Designing a small binder for a carrier domain

The surface this binder covers is a strip of short helices and loops, rich in aspartate and glutamate, on a carrier domain-containing protein from Candidatus Paceibacterota. The binder is a helical miniprotein of 93 residues. All structures and binding effects described here are computed, and none has been measured.

Target: MTAAAAILAQVSNTIAEITGNDIEEVVAEALFEDDLGMSELELEKVIRTLNKKLGINLQLETVLSEGIEDVGALAQMVAEETELG

Starting binder: SDPERFHALMPDLFARLILARRAFETDPAEAERRLRELVAVAQENATPEQQRDIARRLLRHAGERHERRPKTPEGEAAFERIKRYLRQIAENN

This is the structural model for those sequences.
Amino acid sequence: MTAAAAILAQVSNTIAEITGNDIEEVVAEALFEDDLGMSELELEKVIRTLNKKLGINLQLETVLSEGIEDVGALAQMVAEETELG
Amino acid sequence: SDPERFHALMPDLFARLILARRAFETDPAEAERRLRELVAVAQENATPEQQRDIARRLLRHAGERHERRPKTPEGEAAFERIKRYLRQIAENN
Repeated sequence: MTAAAAILAQVSNTIAEITGNDIEEVVAEALFEDDLGMSELELEKVIRTLNKKLGINLQLETVLSEGIEDVGALAQMVAEETELG
Repeated sequence: SDPERFHALMPDLFARLILARRAFETDPAEAERRLRELVAVAQENATPEQQRDIARRLLRHAGERHERRPKTPEGEAAFERIKRYLRQIAENN
């Protein structure tokens, strides 16, 4: 499993845990709201959880201002953040 | 092996469904093409028992997401088309 694949899996697992979606549905292409039914509150919880698990410091404001709307885009941002840390 | 194949099949089918649903917004012909390919992939890579489970899971997903979306004539029409294709997965062809 590549480092990018491991980050995607961690992001997907966290989303599944918080939203109750089956893990197999939480694919890179899935849009947070339209495909996963994720609220902004749930997205904030996902970000906070990932920060704790991975020792990074992503902000909900940054995720929103950068237009991050799908699982794959969030995973990419998380991967970049872990590389800088 | 069977665990690796199973691990890859369902996420692939969900991704295909998501992309097909999105395509209905701009290119219904492309959406239909994607759904036909989804059906073919499911039938080519699953036993008849698995095909029934796949159809059930994809229909549940599509239905749950449809219930959360604003109702529009275009959305209703797309949903009916999606259901027709997903039902084909488990038809003994």

Each mutant is made from the best design so far and compared with it. Changed residues always belong to the binder, and the partners they touch belong to the target.

The first mutant has arginine in place of Ile18, a helix 1 residue that rests against the target's Ala30 and Asp35. This is predicted to be very harmful. No reliable complex emerges, suggesting that this spot needs a compact nonpolar group despite the acids around it.

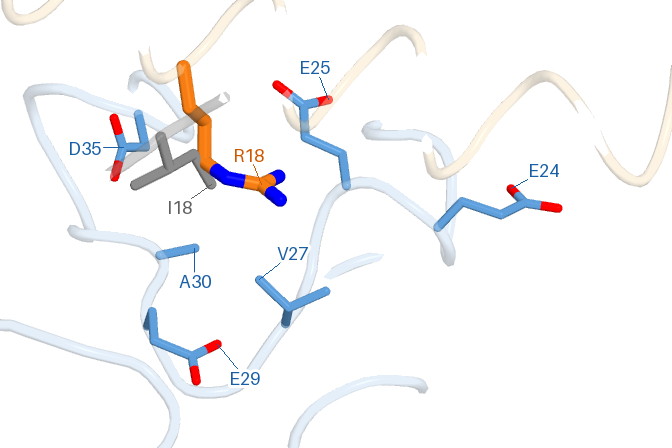
Arginine in place of Ile18 near target Ala30 and Asp35, with the old side chain gray, the new one orange and target residues blue. Each close-up shows one of several predicted models, with close polar atoms joined by dashes; the text follows the consensus of the predictions, so the two can differ.

Next comes leucine in place of Arg22. This helix 1 arginine forms a salt bridge with Asp35, hydrogen-bonds to the Glu29 backbone and lies against Leu31. The predicted harm is large, and the binder finds no dependable position. Leucine can offer nonpolar contact but neither polar interaction, which probably explains the loss.

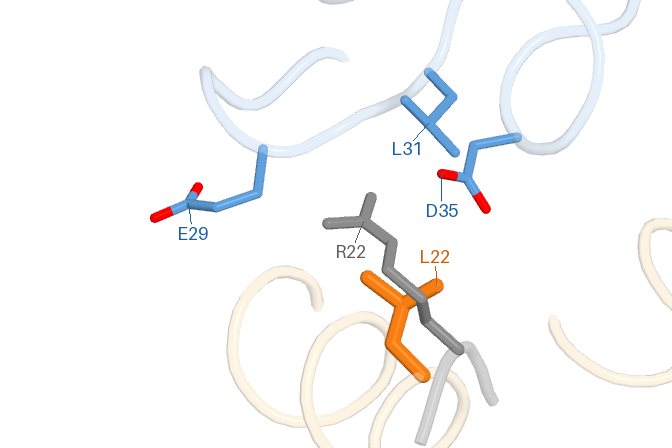
Leucine in place of Arg22, with target Glu29, Leu31 and Asp35.

Glutamate in place of Ala15 alters a helix 1 position that only grazes Val27 and Glu29. It is predicted to be very harmful, leaving the binding arrangement uncertain. A longer, negative side chain may both crowd the site and repel Glu29.

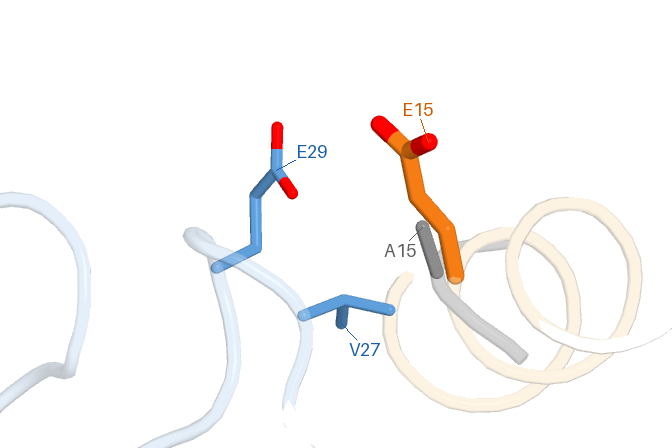
Glutamate in place of Ala15, beside target Val27 and Glu29.

Another mutant combines arginine in place of Pro11, which touches Glu24, with serine in place of Arg16, which has no lasting partner. Together these helix 1 changes are predicted to be harmful. Arg11 still touches Glu24 but forms no salt bridge, and Ser16 stays free. The binder's His7 gains a hydrogen bond to Glu24, while its Arg22 leaves Leu31. Neither change can be blamed separately.

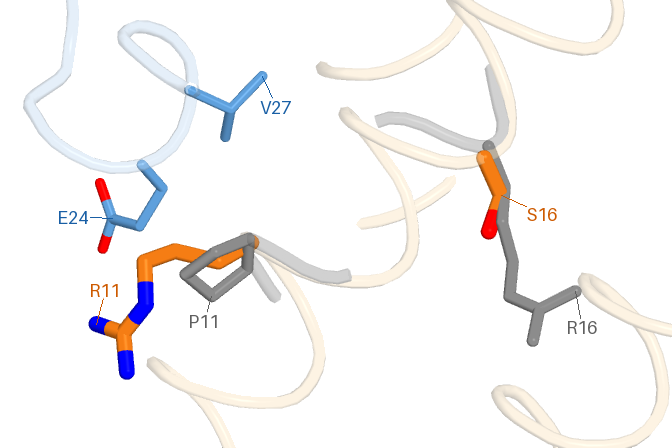
Arginine in place of Pro11 and serine in place of Arg16, with target Glu24 and Val27.

Asparagine in place of Phe14 is paired with histidine in place of Arg57. The helix 1 phenylalanine lies against Glu24 and Glu25, and the helix 3 arginine forms a salt bridge with Glu24. The prediction is one of severe harm, with no trustworthy complex. Losing the ring, the charge or both could be responsible.

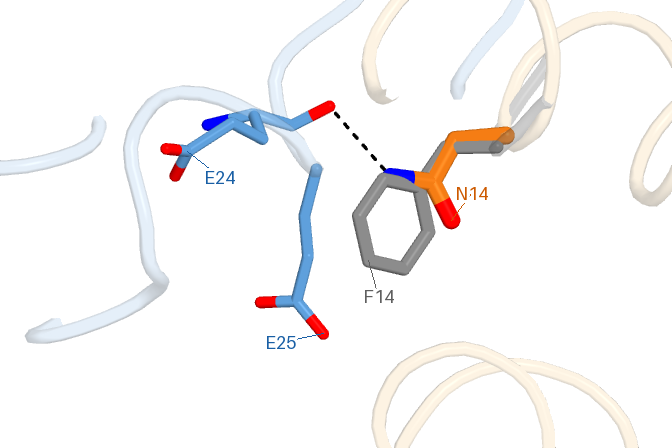
Asparagine in place of Phe14, near target Glu24 and Glu25.

Leucine in place of Phe14 alters that same contact with Glu24 and Glu25 on its own. It too is predicted to be very harmful, and the binder cannot be placed with confidence. Nonpolar character seems insufficient here: a broad, flat ring probably covers the glutamates' carbon chains better.

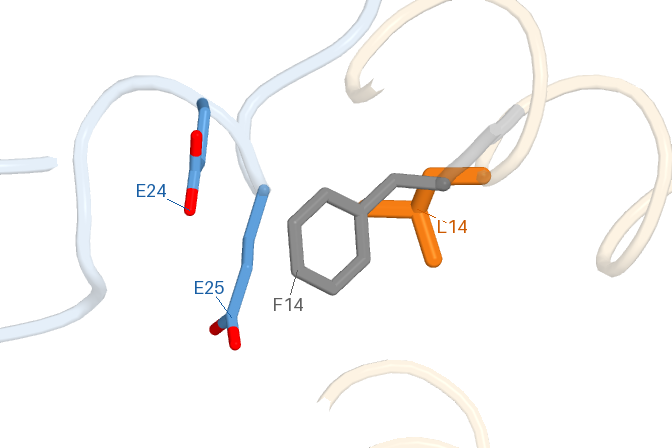
Leucine in place of Phe14, near target Glu24 and Glu25.

Glycine in place of Ala15, at the edge of Val27 and Glu29, comes with methionine in place of Arg21, a helix 1 salt-bridge partner of Asp35. The pair is predicted to do great harm and yields no reliable complex. Glycine tends to loosen helices and methionine cannot pair with an acid, so either may contribute.

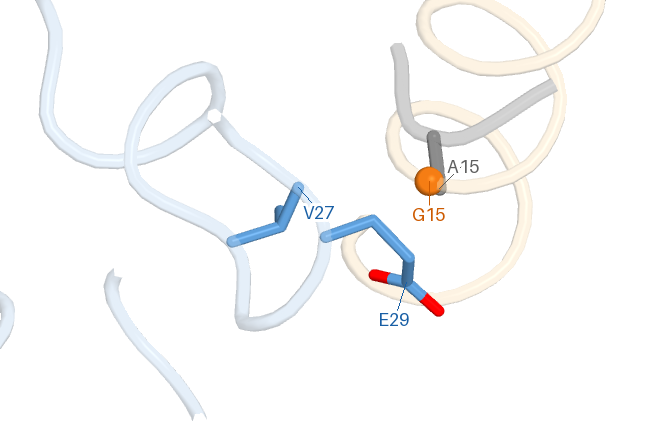
Glycine in place of Ala15, beside target Val27 and Glu29.

Glutamine in place of Glu64 changes a helix 3 residue with no steady hold on the target. This is predicted to be helpful, and the mutant becomes the best design so far. Gln64 makes no lasting contact either, but the binder's Arg68 gains a hydrogen bond to the Asp35 backbone as its Arg65 stops resting on that residue. Removing a negative charge may ease the approach to an acidic surface.

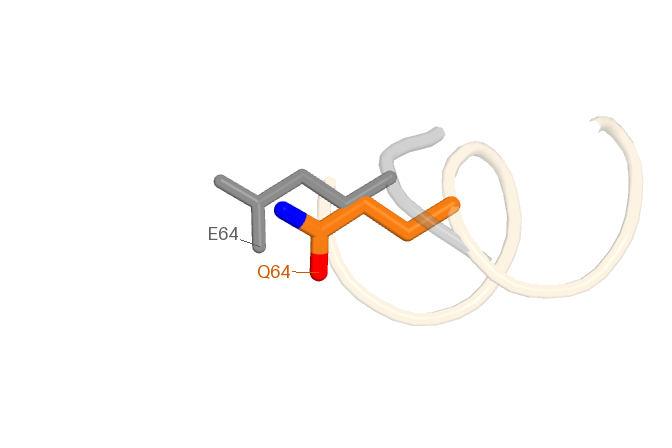
Glutamine in place of Glu64, with no target residue close enough to draw.

With Gln64 kept, valine in place of Pro11, against Glu24, is joined by glutamate in place of Arg56, a helix 3 residue without a stable partner. The combination is predicted to be helpful, and both changes are carried forward. Val11 keeps the Glu24 contact, the binder's His7 settles against the same residue, and Glu56 remains free. Valine may offer a compact fit, although its share of the gain is unknown.

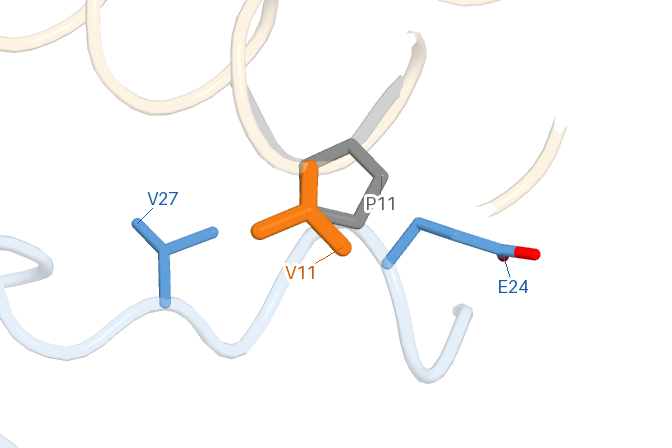
Valine in place of Pro11, with target Glu24 and Val27.

Leucine in place of Arg22, the partner of Glu29 and Asp35, now appears with histidine in place of Arg68. In this design, Arg68 on helix 3 hydrogen-bonds to the backbone of Glu33, Asp34 and Asp35 and touches Gly37. Large harm is predicted. The binder docks differently, with Leu22 against Ala79 and Glu80, and His68 against Gly67 and hydrogen-bonded to Glu69. Since leucine at 22 was damaging alone, the histidine's role is unclear.

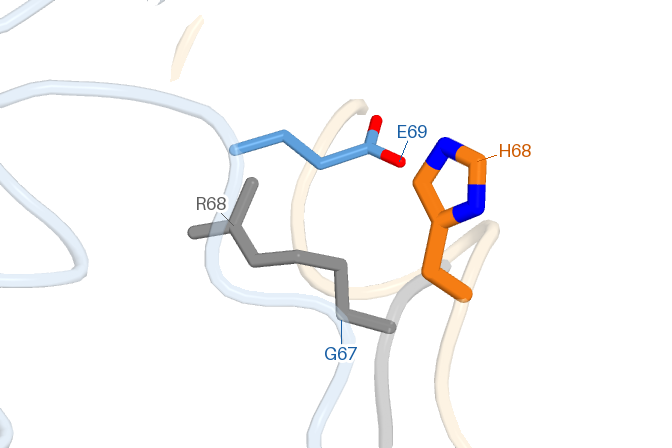
Histidine in place of Arg68 near target Gly67 and Glu69, with the earlier binder overlaid on the mutant's pose.

Phenylalanine in place of Arg22 and tyrosine in place of Arg68 put rings at those same positions, which bond to Glu29 and the stretch from Glu33 to Asp35. They are predicted to be very harmful, and no convincing arrangement is found. Neutral rings presumably cannot replace arginine's charge and its several hydrogen-bond donors.

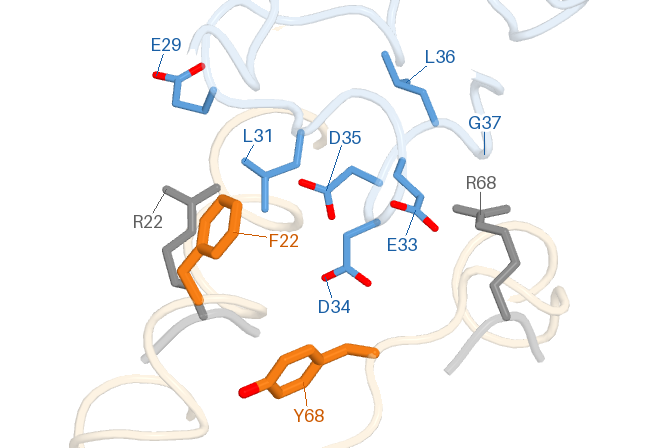
Tyrosine in place of Arg68 and phenylalanine in place of Arg22, overlaid on the earlier pose near target Glu29 and Glu33 to Gly37.

The next mutant has serine in place of both Arg65, currently in a salt bridge with Asp34, and the backbone-binding Arg68. Shortening these helix 3 residues is predicted to be harmful. Ser65 hydrogen-bonds to the Asp34 backbone, while Ser68 merely brushes Glu33, Asp34 and Gly37. The lost reach and charge are the likely cost.

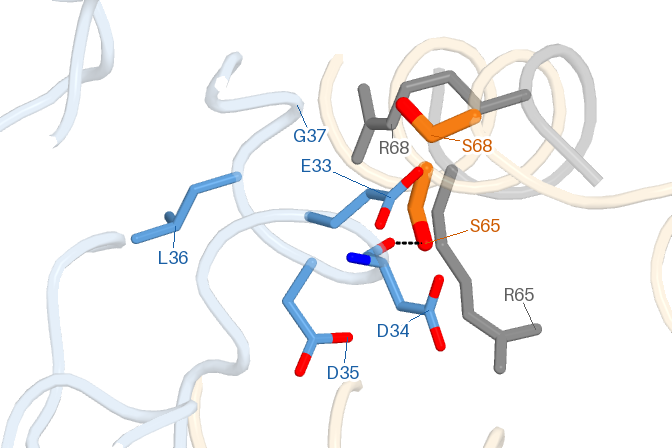
Serine in place of Arg65 and Arg68, with target Glu33 to Gly37.

Lysine goes in place of both His7 on helix 1, which hydrogen-bonds to Glu24, and His61 on helix 3, which hydrogen-bonds to Glu25 and also touches Asp35. The predicted effect is harmful. Lys7 touches Glu24 without the hydrogen bond, while Lys61 forms a salt bridge with Glu25 and bonds to Asn21 and the Asp35 backbone. The new bonds apparently do not make up for what one or both histidines supplied.

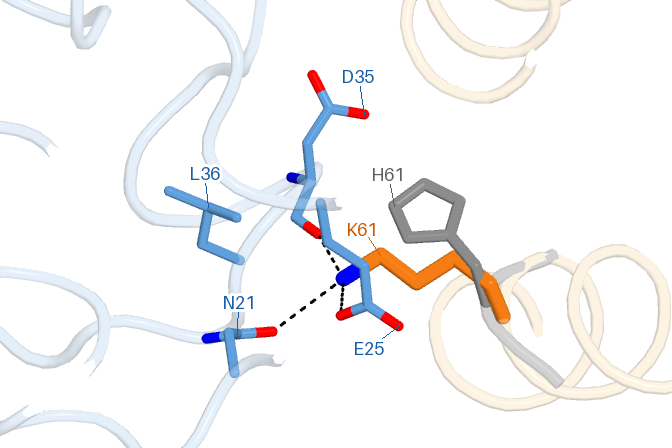
Lysine in place of His61, with target Asn21, Glu25, Asp35 and Leu36.

Threonine in place of Arg81 affects a helix 4 position with no regular target contact. It is predicted to be harmful. Thr81 is equally detached, but the binder's Arg65 loses its salt bridge with Asp34, and its Arg68 releases the Asp34 and Asp35 backbone. Binder Arg69 picks up the Asp34 backbone and Arg65 leans on Asp35. The effect seems indirect, perhaps through charge or helix stability.

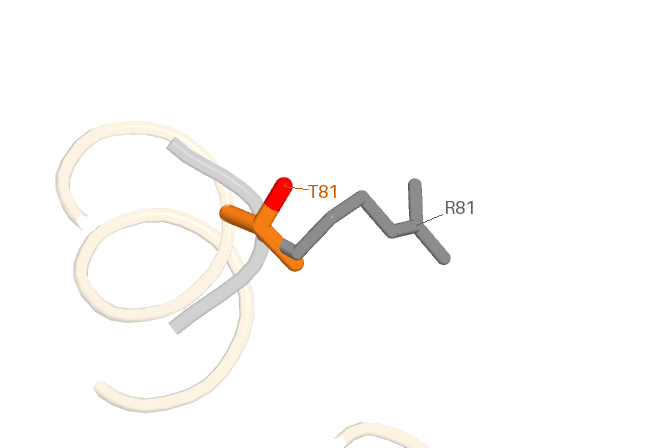
Threonine in place of Arg81, with no target residue close enough to draw.

Tyrosine in place of Arg57, now salt-bridged to Asp22 and Glu24, is combined with arginine in place of His61, which touches Glu25 and Asp35. This is predicted to be very harmful. Tyr57 hydrogen-bonds to Asp22, and Arg61 pairs with Glu25 and bonds to Asn21. The binder's Arg65 trades its Asp34 salt bridge for a bond to the Asp35 backbone, and its Arg68 loses backbone bonds. The new interactions probably cannot repay these losses and that of Arg57's salt bridges.

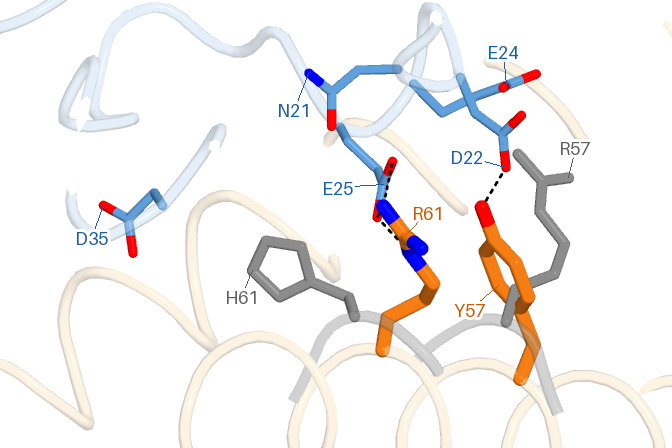
Arginine in place of His61 and tyrosine in place of Arg57, with target Asp22, Glu24 and Glu25.

Leucine in place of Arg22, the partner of Asp35 and the Glu29 backbone, is tried alone in the current design. Once more the predicted harm is large. The binder shifts to put Leu22 against Glu80 and Leu84, supporting the idea that the arginine anchors it at the original site.

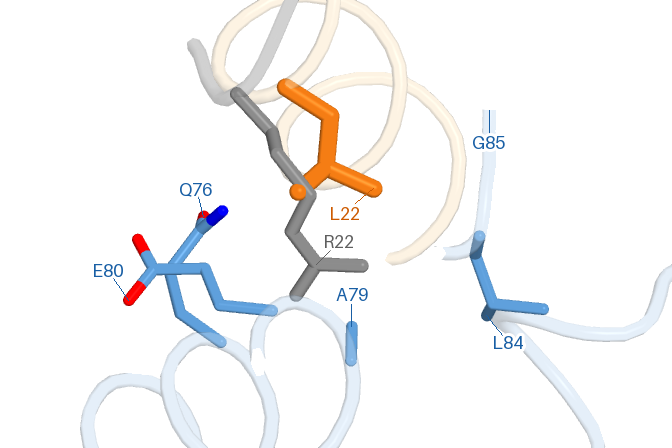
Leucine in place of Arg22 near target Glu80 and Leu84, with the earlier binder overlaid on the mutant's pose.

Alanine in place of Gly75 accompanies arginine in place of Ala78, both helix 4 positions without steady target partners. The pair is predicted to be helpful and is kept. Neither new residue engages the target, and the binder's Arg68 loses its bond to the Asp35 backbone, so the contacts do not explain the gain. A firmer helix or added positive charge might.

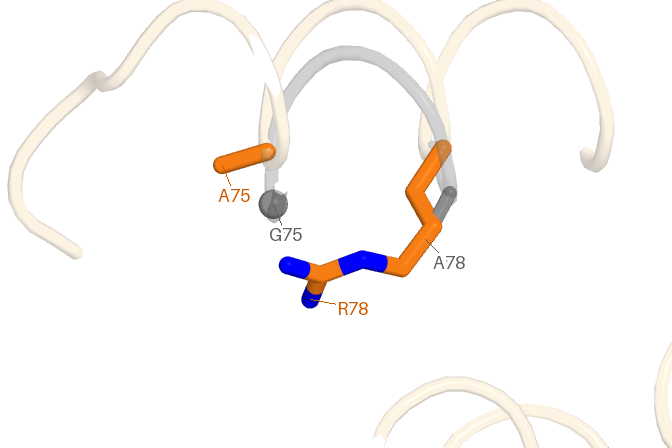
Alanine in place of Gly75 and arginine in place of Ala78, with no target residue close enough to draw.

This mutant is the best overall, carrying Val11, Glu56, Gln64, Ala75 and Arg78. It is predicted to bind far better than the starting design, through a confidently modelled interface.

Final binder: SDPERFHALMVDLFARLILARRAFETDPAEAERRLRELVAVAQENATPEQQRDIAERLLRHAGQRHERRPKTPEAEARFERIKRYLRQIAENN

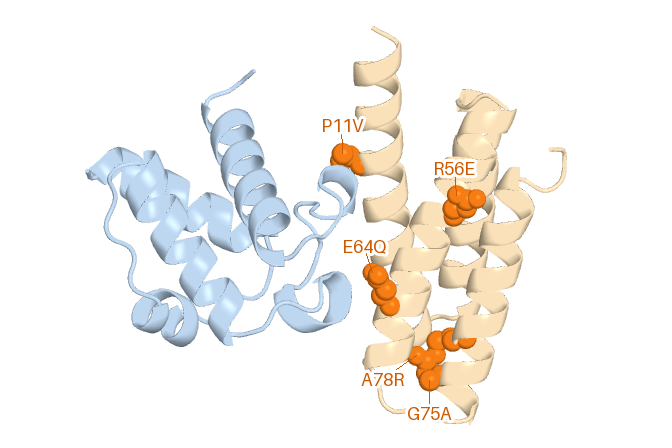
The final complex, with the target pale blue, the binder pale orange and side chains that differ from the start as orange spheres.

For this target, the predictions favor a close-fitting nonpolar patch bordered by arginines. On binder helix 1, they favor an aromatic ring at 14 against target Glu24 and Glu25, a small alanine at 15, and isoleucine at 18 against Ala30 and Asp35. Binder Met10, Val11 and Leu19 extend that patch. Arginine at 22, holding target Asp35 and the Glu29 backbone, is the best-supported polar anchor. Paired changes give less certain support to binder Arg21, Arg65 and Arg68 around target Asp34 and Asp35, Arg57 at Asp22 and Glu24, and histidines at 7 and 61 beside Glu24 and Glu25. Outside the contact surface, glutamine is favored at 64 and arginine at 81. The predictions argue against putting charges into the nonpolar patch, shrinking its ring, replacing the contacting arginines with neutral residues, or assuming that any added positive charge will suit an acidic target.